# A minibinder on a helical face of ribonucleotide reductase

The surface covered here belongs to the alpha subunit of class Ia (aerobic) ribonucleotide reductase. It is largely helical, with aromatic and aliphatic side chains bordered by acidic ones. An 82-residue minibinder lays its second and third helices across it. All structures and binding effects described here are computational predictions, not measurements.

Target: MLPNKEDWSFVCDLSSMNLVKYDEWKHTDAVETLVYFLDAVMSEFIRDLESLRDSKEKDKQEAFKFMERAYNFSVENRALGIGVLGYHSYLQSKLIPFESIKASQINEEIFKLLKEKTYKASEQLAKLYGEPSILKGYGRRNSCLMAVAP

Starting binder: GIDELEELLDILAAAFKANDDQFSVLMSWARKLLEKMIKVQDETDDEEQKERIRPLIKSLARLVRKIVKKFLDDDDDDDDDD

Co-folded model of the target and the binder:
Amino acid sequence: MLPNKEDWSFVCDLSSMNLVKYDEWKHTDAVETLVYFLDAVMSEFIRDLESLRDSKEKDKQEAFKFMERAYNFSVENRALGIGVLGYHSYLQSKLIPFESIKASQINEEIFKLLKEKTYKASEQLAKLYGEPSILKGYGRRNSCLMAVAP
Amino acid sequence: GIDELEELLDILAAAFKANDDQFSVLMSWARKLLEKMIKVQDETDDEEQKERIRPLIKSLARLVRKIVKKFLDDDDDDDDDD
């Protein structure tokens, strides 16, 4: 009847990076790969909503009306929300006070790297699959990549 | 074909379960397989084939979640019984 609840819970779980392992994943394409998969899940979400919109079943058409703003926003923006967790644990594992200058420098490094990797992936996805309407001419697939921006 | 995509997904899942490949190798396989699934989906005019590929994409995404959680999220809250 409604969009698959397990797919929504999965999207939330996939969209978080645990900073405890930052030293291991910062040198990999993990962030870029997650952007690819979140974008693919966004496309499937849009198709699921279009199936509700085009259904002859009354309860599915009513479900689409509740989701119509989310549908329009998703088609126009393709906004993703990669988040992070474990920042304080990461600093503790390094014996770095979280109010120190060194912690501030690490924070800036982490978010700069995330921005670079997510934008790189979004630009590649735009070349492969196109730009949403709000980003036409800007060369990006997604209007937002991070749930928390510095 | 779609049967090949299903077989490749099973191979990737088996490689993850065997626990003998590096994280970067598994993620690279997953991304390449995703690109192939999307390419086949976009190139076919057969609506039945398009609908067969959609659950494969979702299954691959779920497998990627498991891979990411194993290697990049060592939160072991599940072992409170220890």

Each design mutates the baseline, the best binder so far, which at first is the starting sequence. Mutations are always in the binder, and the partners named for them are in the target.

## The aromatic centre and its acidic border

Met27Lys/Ala61Leu changes a methionine resting on target Thr33 and an alanine lying against Phe10 and Phe37. Under this variant, interaction with the target is predicted to be strongly disfavoured. No reliable pose emerges. Lysine may bring charge into a packing site, or leucine may crowd the aromatic rings.

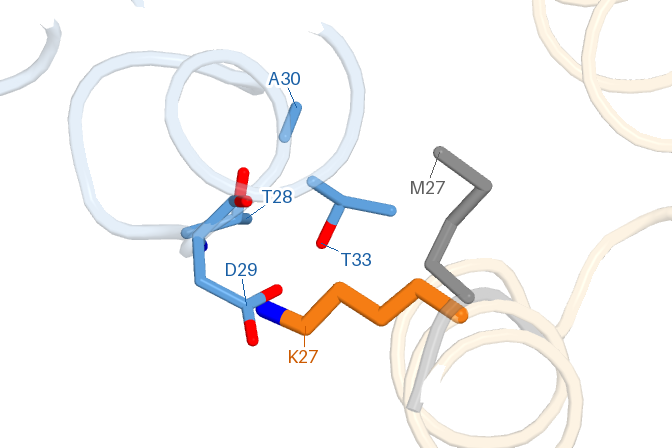
Met27Lys, overlaid on the baseline pose near Asp29 and Thr33, with the old side chain gray, the new one orange and target residues blue. Only one of the repeated predictions is pictured each time, with dashes for its possible hydrogen bonds; a bond that most other predictions lack is treated as absent in the text.

Ala30Leu/Glu35Phe enlarges an alanine that meets target Phe37 and replaces a glutamate grazing Tyr36, Leu128 and Tyr129. Following these mutations, predicted binding is greatly reduced. The binder finds no settled position, perhaps because there is too little room for leucine beside Phe37.

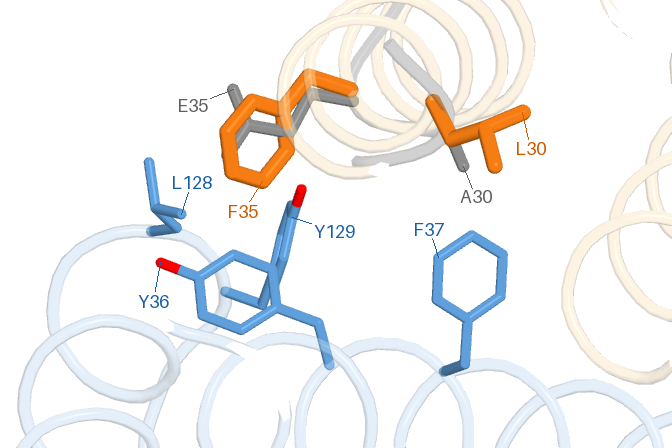
Ala30Leu/Glu35Phe, overlaid on the baseline pose beside Tyr36, Phe37, Leu128 and Tyr129.

In Arg31Glu/Leu60Tyr, the original arginine forms a salt bridge with target Asp29 and lies along Thr33 and Tyr36, while the leucine touches Phe37. The variant is expected to lose much of its affinity. Its placement is uncertain, but turning attraction to Asp29 into repulsion is a plausible cause, as is extra bulk at Phe37.

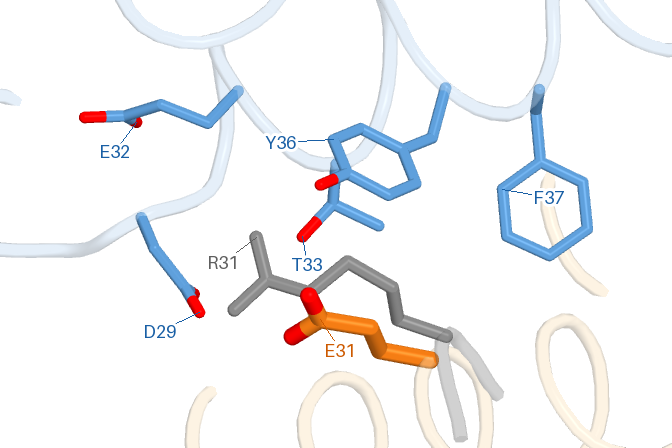
Arg31Glu, overlaid on the baseline pose near Asp29, Thr33 and Tyr36.

Arg54His/Ala61Phe replaces an arginine paired with target Glu44 and Asp48, along with the alanine facing Phe10 and Phe37. In the model, this renders the binder less sticky toward the target. His54 hydrogen-bonds to Glu44, but the salt bridges disappear. Phe61 extends its reach to Ala40, Val41 and Glu44, while binder Leu34 leaves target Tyr36. The wider contact apparently fails to repay the lost charge pairing or altered fit.

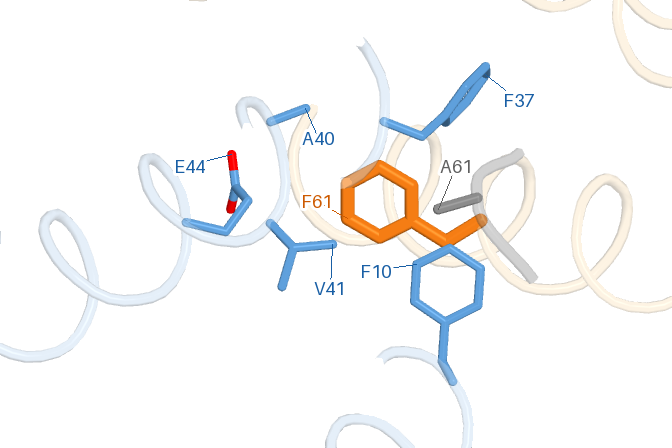
Ala61Phe among Phe10, Phe37, Ala40, Val41 and Glu44.

## The Trp25 end and the Asp29 edge

Gln41Ile/Leu72Lys alters a glutamine barely reaching target Glu44 and Arg47, and a leucine resting on Trp25. Introducing the pair is predicted to lower binding sharply, leaving no dependable pose. Lysine may cover the indole ring poorly, and isoleucine offers charged neighbours no hydrogen bonds.

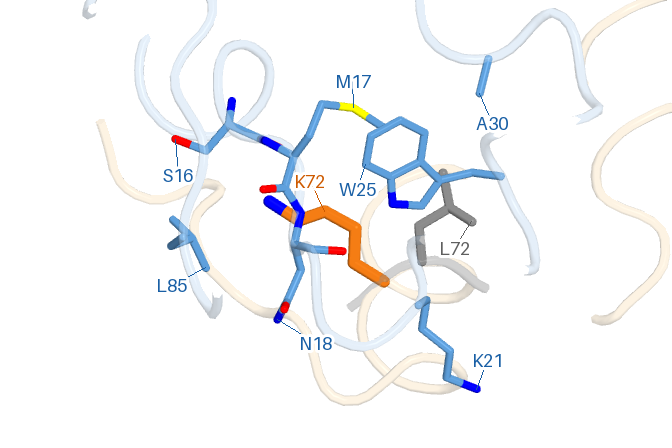
Leu72Lys, overlaid on the baseline pose near Asn18, Lys21 and Trp25.

Arg31Tyr/Phe71Tyr replaces the partner of target Asp29 and adds a hydroxyl to a ring that brushes Lys21 and Glu24. The binder carrying both falls far short of the baseline in predicted binding. Its orientation is unresolved, though tyrosine at 31 cannot supply the charge that probably holds this edge.

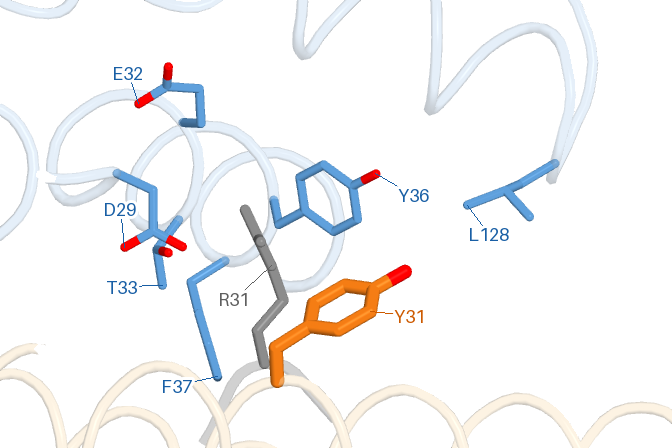
Arg31Tyr, overlaid on the baseline pose near Asp29, Thr33 and Tyr36.

Arg31Ile/Asp74Tyr changes the same arginine and a loop aspartate just within reach of target Lys21. Under this variant, the computed interaction is heavily disfavoured, with no convincing pose. Acidic, aromatic and aliphatic replacements for Arg31 all accompany large losses, suggesting that its charge and reach matter, although none occurs alone.

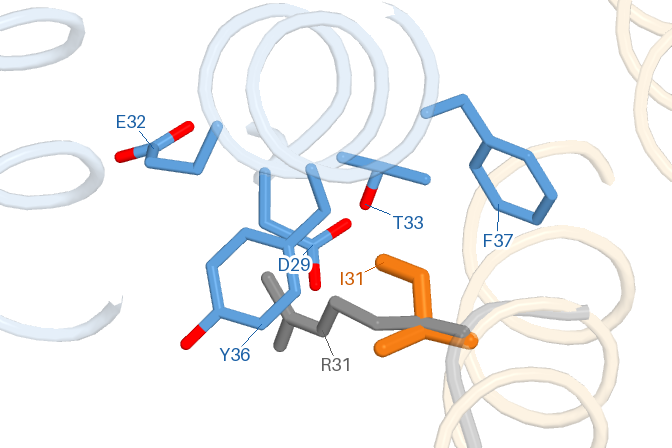
Arg31Ile, overlaid on the baseline pose near Asp29, Thr33 and Tyr36.

## The rim from Tyr129 to Thr28

Ile38Gln/Lys58Arg exchanges an isoleucine lying on target Tyr129 and a lysine paired with Asp7. Following these mutations, predicted binding is enhanced, and both enter the baseline. Gln38 keeps the Tyr129 contact and adds a hydrogen bond, which plausibly suits a ring bearing a hydroxyl. Arg58 rests on Trp8 instead of pairing with Asp7. Elsewhere, binder Ser24, Met27 and Val64 pick up target Thr28, Ala30 and Leu14 respectively, while binder Asp73 loses its hydrogen bond to Asn18. Neither mutation can take sole credit.

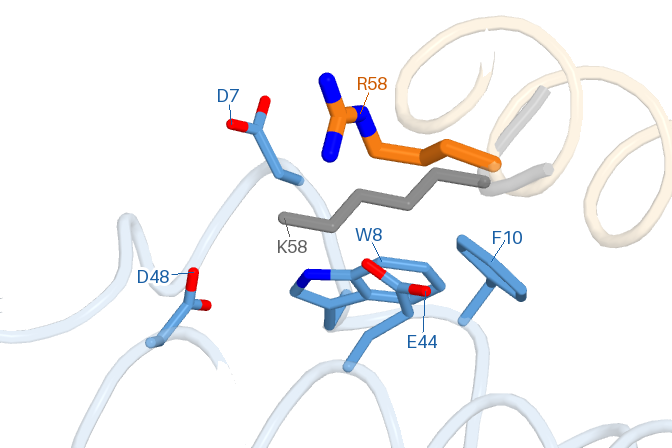
Lys58Arg with Asp7, Trp8, Phe10, Glu44 and Asp48.

Met27Val/Asp73Gln shortens the methionine now spanning target Ala30 and Thr33, and neutralises an aspartate skimming Asn18. The variant is expected to lose affinity by a wide margin. Gln73 hydrogen-bonds to the Ser16 backbone, but Val27 retains only Thr33, and binder Ser24 leaves Thr28. Valine, short and less suited to helices, may fill this site poorly.

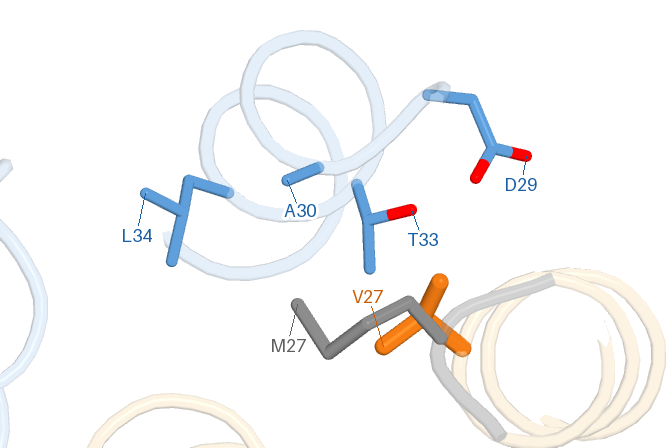
Met27Val beside Asp29, Ala30, Thr33 and Leu34.

Met27Val/Lys36Arg combines the same shortening with a change to a lysine that has no steady target partner. This is predicted to make the binder far less sticky, and it fails to dock consistently. With a similar loss beside a different companion mutation, Val27 becomes the likelier cause.

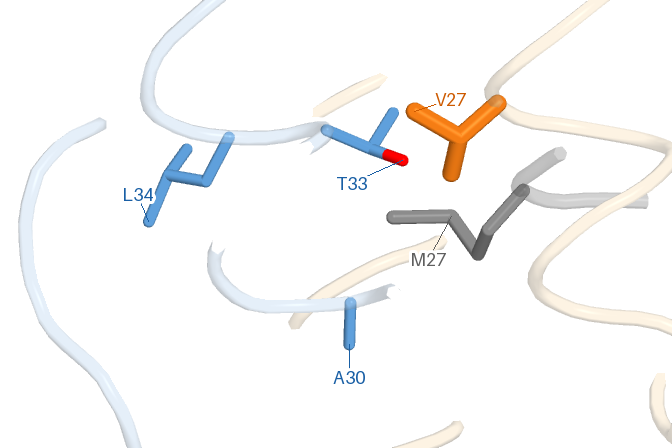
Met27Val beside Ala30, Thr33 and Leu34.

Ser24Leu/Arg62Asn alters a serine touching target Thr28 and an arginine lying on Phe10. Introducing both lowers modelled binding greatly. No pose is trustworthy, but leucine may crowd Thr28, and asparagine may be too short to cover Phe10.

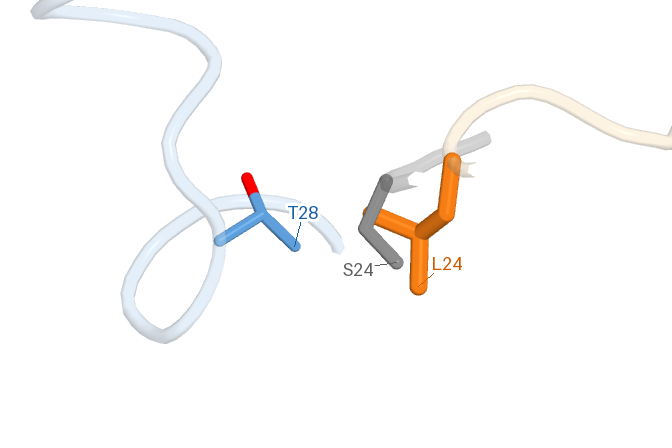
Ser24Leu next to Thr28.

## The Phe10 patch and the periphery

Lys36Arg/Ala61Ile changes the unpartnered lysine and the alanine against target Phe10 and Phe37. The binder carrying them underperforms the baseline in predicted binding. Arg36 still has no stable partner. Ile61 adds Ala40 and Val41, yet binder Met27 loses target Ala30 and binder Val64 loses Leu14. As with the other enlargements at 61, bulk may disturb the seating of the helices.

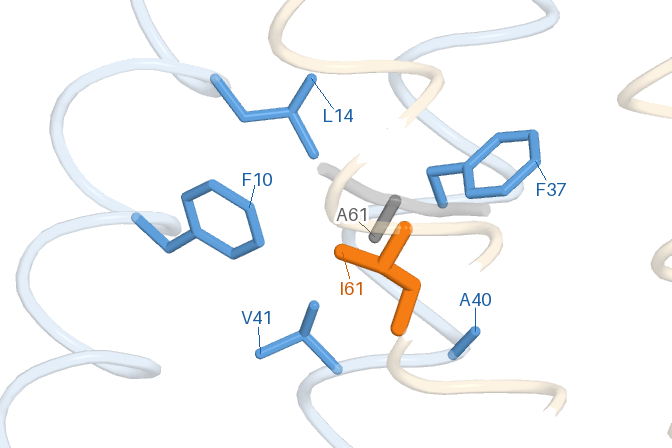
Ala61Ile among Phe10, Leu14, Phe37, Ala40 and Val41.

Gln41Glu/Asp75Leu puts a charge on a glutamine now hydrogen-bonded to target Arg47 and replaces an aspartate with no lasting contact. Under this variant, interaction is predicted to be strongly disfavoured, and the pose is undefined. The baseline contacts do not explain this, since glutamate could in principle pair with Arg47.

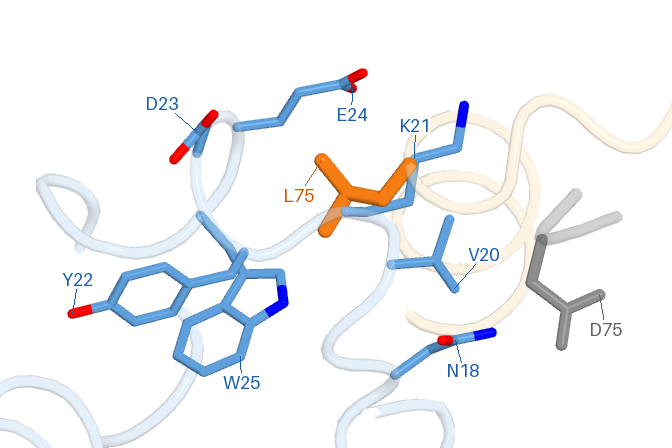
Asp75Leu, overlaid on the baseline pose near Lys21, Glu24 and Trp25.

Ser24Arg/Asp74Glu enlarges the serine at target Thr28 and lengthens an aspartate now lacking a regular partner. Following these mutations, computed binding is much reduced, with no clear docking position. Like leucine, arginine may be too large at 24.

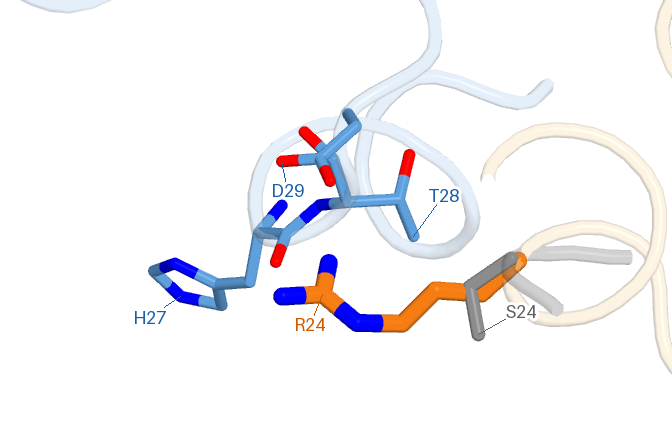
Ser24Arg, overlaid on the baseline pose near His27, Thr28 and Asp29.

Gln38Arg/Asp75Leu replaces the glutamine bonded to target Tyr129, together with the unengaged aspartate at 75. The variant is expected to lose a great deal of affinity and has no credible pose. Arginine may fit Tyr129 poorly, but Leu75 recurs from another weakened design and could equally be responsible.

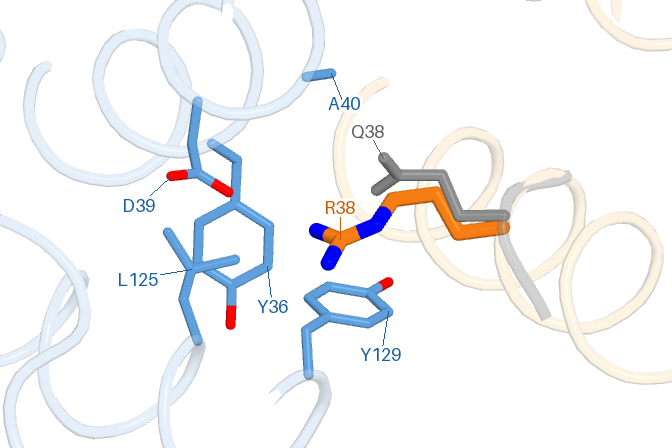
Gln38Arg, overlaid on the baseline pose near Tyr36, Ala40 and Tyr129.

## The hollow between Leu14 and Phe37

Val64Tyr/Leu72Phe replaces a valine touching target Leu14 and Phe37, and a leucine touching Lys21 and Trp25. In the model, the pair renders the binder stickier toward the target, and both mutations join the baseline. Tyr64 keeps the valine's partners, adds Thr33 and Leu34, and hydrogen-bonds to the backbone of target Ala30. Phe72 extends its contacts to Glu24. The rings probably fill space left open by smaller side chains, with tyrosine also satisfying its hydroxyl, though their contributions cannot be separated.

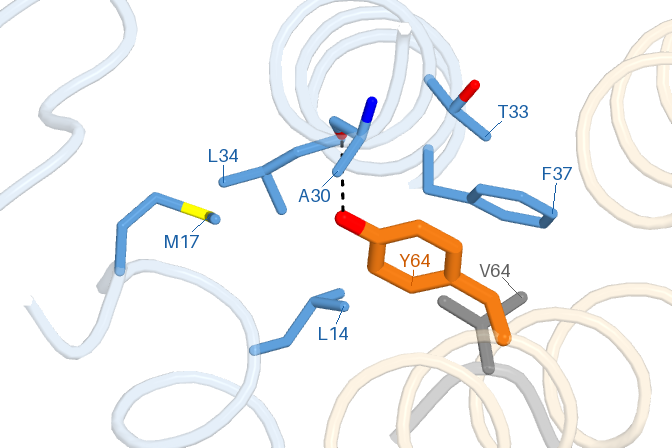
Val64Tyr among Leu14, Met17, Ala30, Thr33, Leu34 and Phe37.

Tyr64Val/Val68Tyr moves the tyrosine from that hollow, one helical turn along, to a position without steady contact. Introducing this swap is predicted to lower binding steeply. Tyr68 touches target Ala30 and hydrogen-bonds to the backbone there and at Leu34, but Val64 reaches only Phe37. Hydrogen bonds alone seem unable to replace the ring's nonpolar packing from position 64.

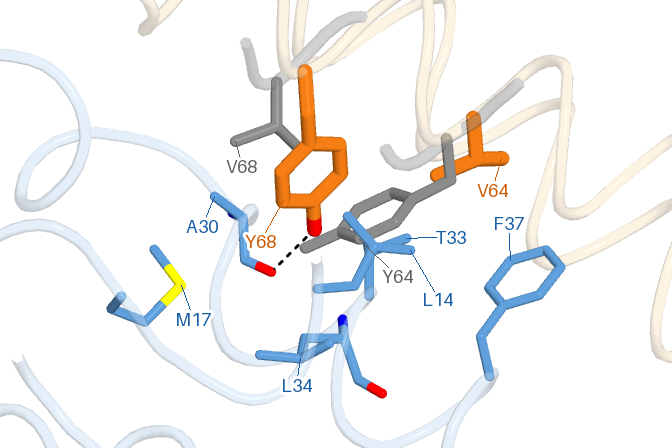
Tyr64Val/Val68Tyr among Leu14, Ala30, Thr33, Leu34 and Phe37.

## What this surface asks of a binder

The best design carries Ile38Gln/Lys58Arg/Val64Tyr/Leu72Phe. Its predicted binding is far better than that of the starting binder, and its interface is modelled with confidence.

Best binder: GIDELEELLDILAAAFKANDDQFSVLMSWARKLLEKMQKVQDETDDEEQKERIRPLIRSLARLYRKIVKKFFDDDDDDDDDD

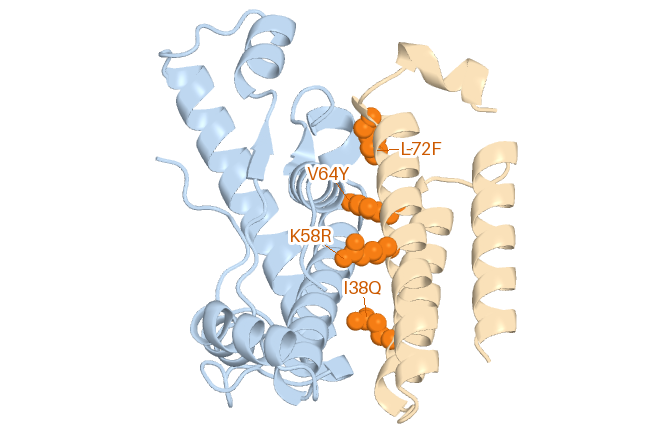
The whole complex, with the target pale blue, the binder pale orange and side chains that differ from the start as orange spheres.

The predictions favour a nonpolar centre around target Phe37, built from binder Ala30, Leu34, Leu60, Ala61 and Tyr64. Small side chains suit 30 and 61, whereas 64 accommodates a ring whose hydroxyl reaches the target backbone. Further out, they favour flexible Met27 over target Thr33, aromatic Phe72 on Trp25, and the Gln38 amide at Tyr129.

The acidic border is best met by long, basic side chains. In the best design, binder Arg31 pairs with target Asp29, Arg54 with Glu44 and Asp48, Arg58 with Asp7 and Glu44, and Arg65 and Lys69 with Asp13.

The predictions discourage removing the charge at binder positions 31 or 54, shortening Met27, enlarging 24, 30 or 61, and shifting the tyrosine to 68. Because every design pairs its mutations, these preferences remain inferences.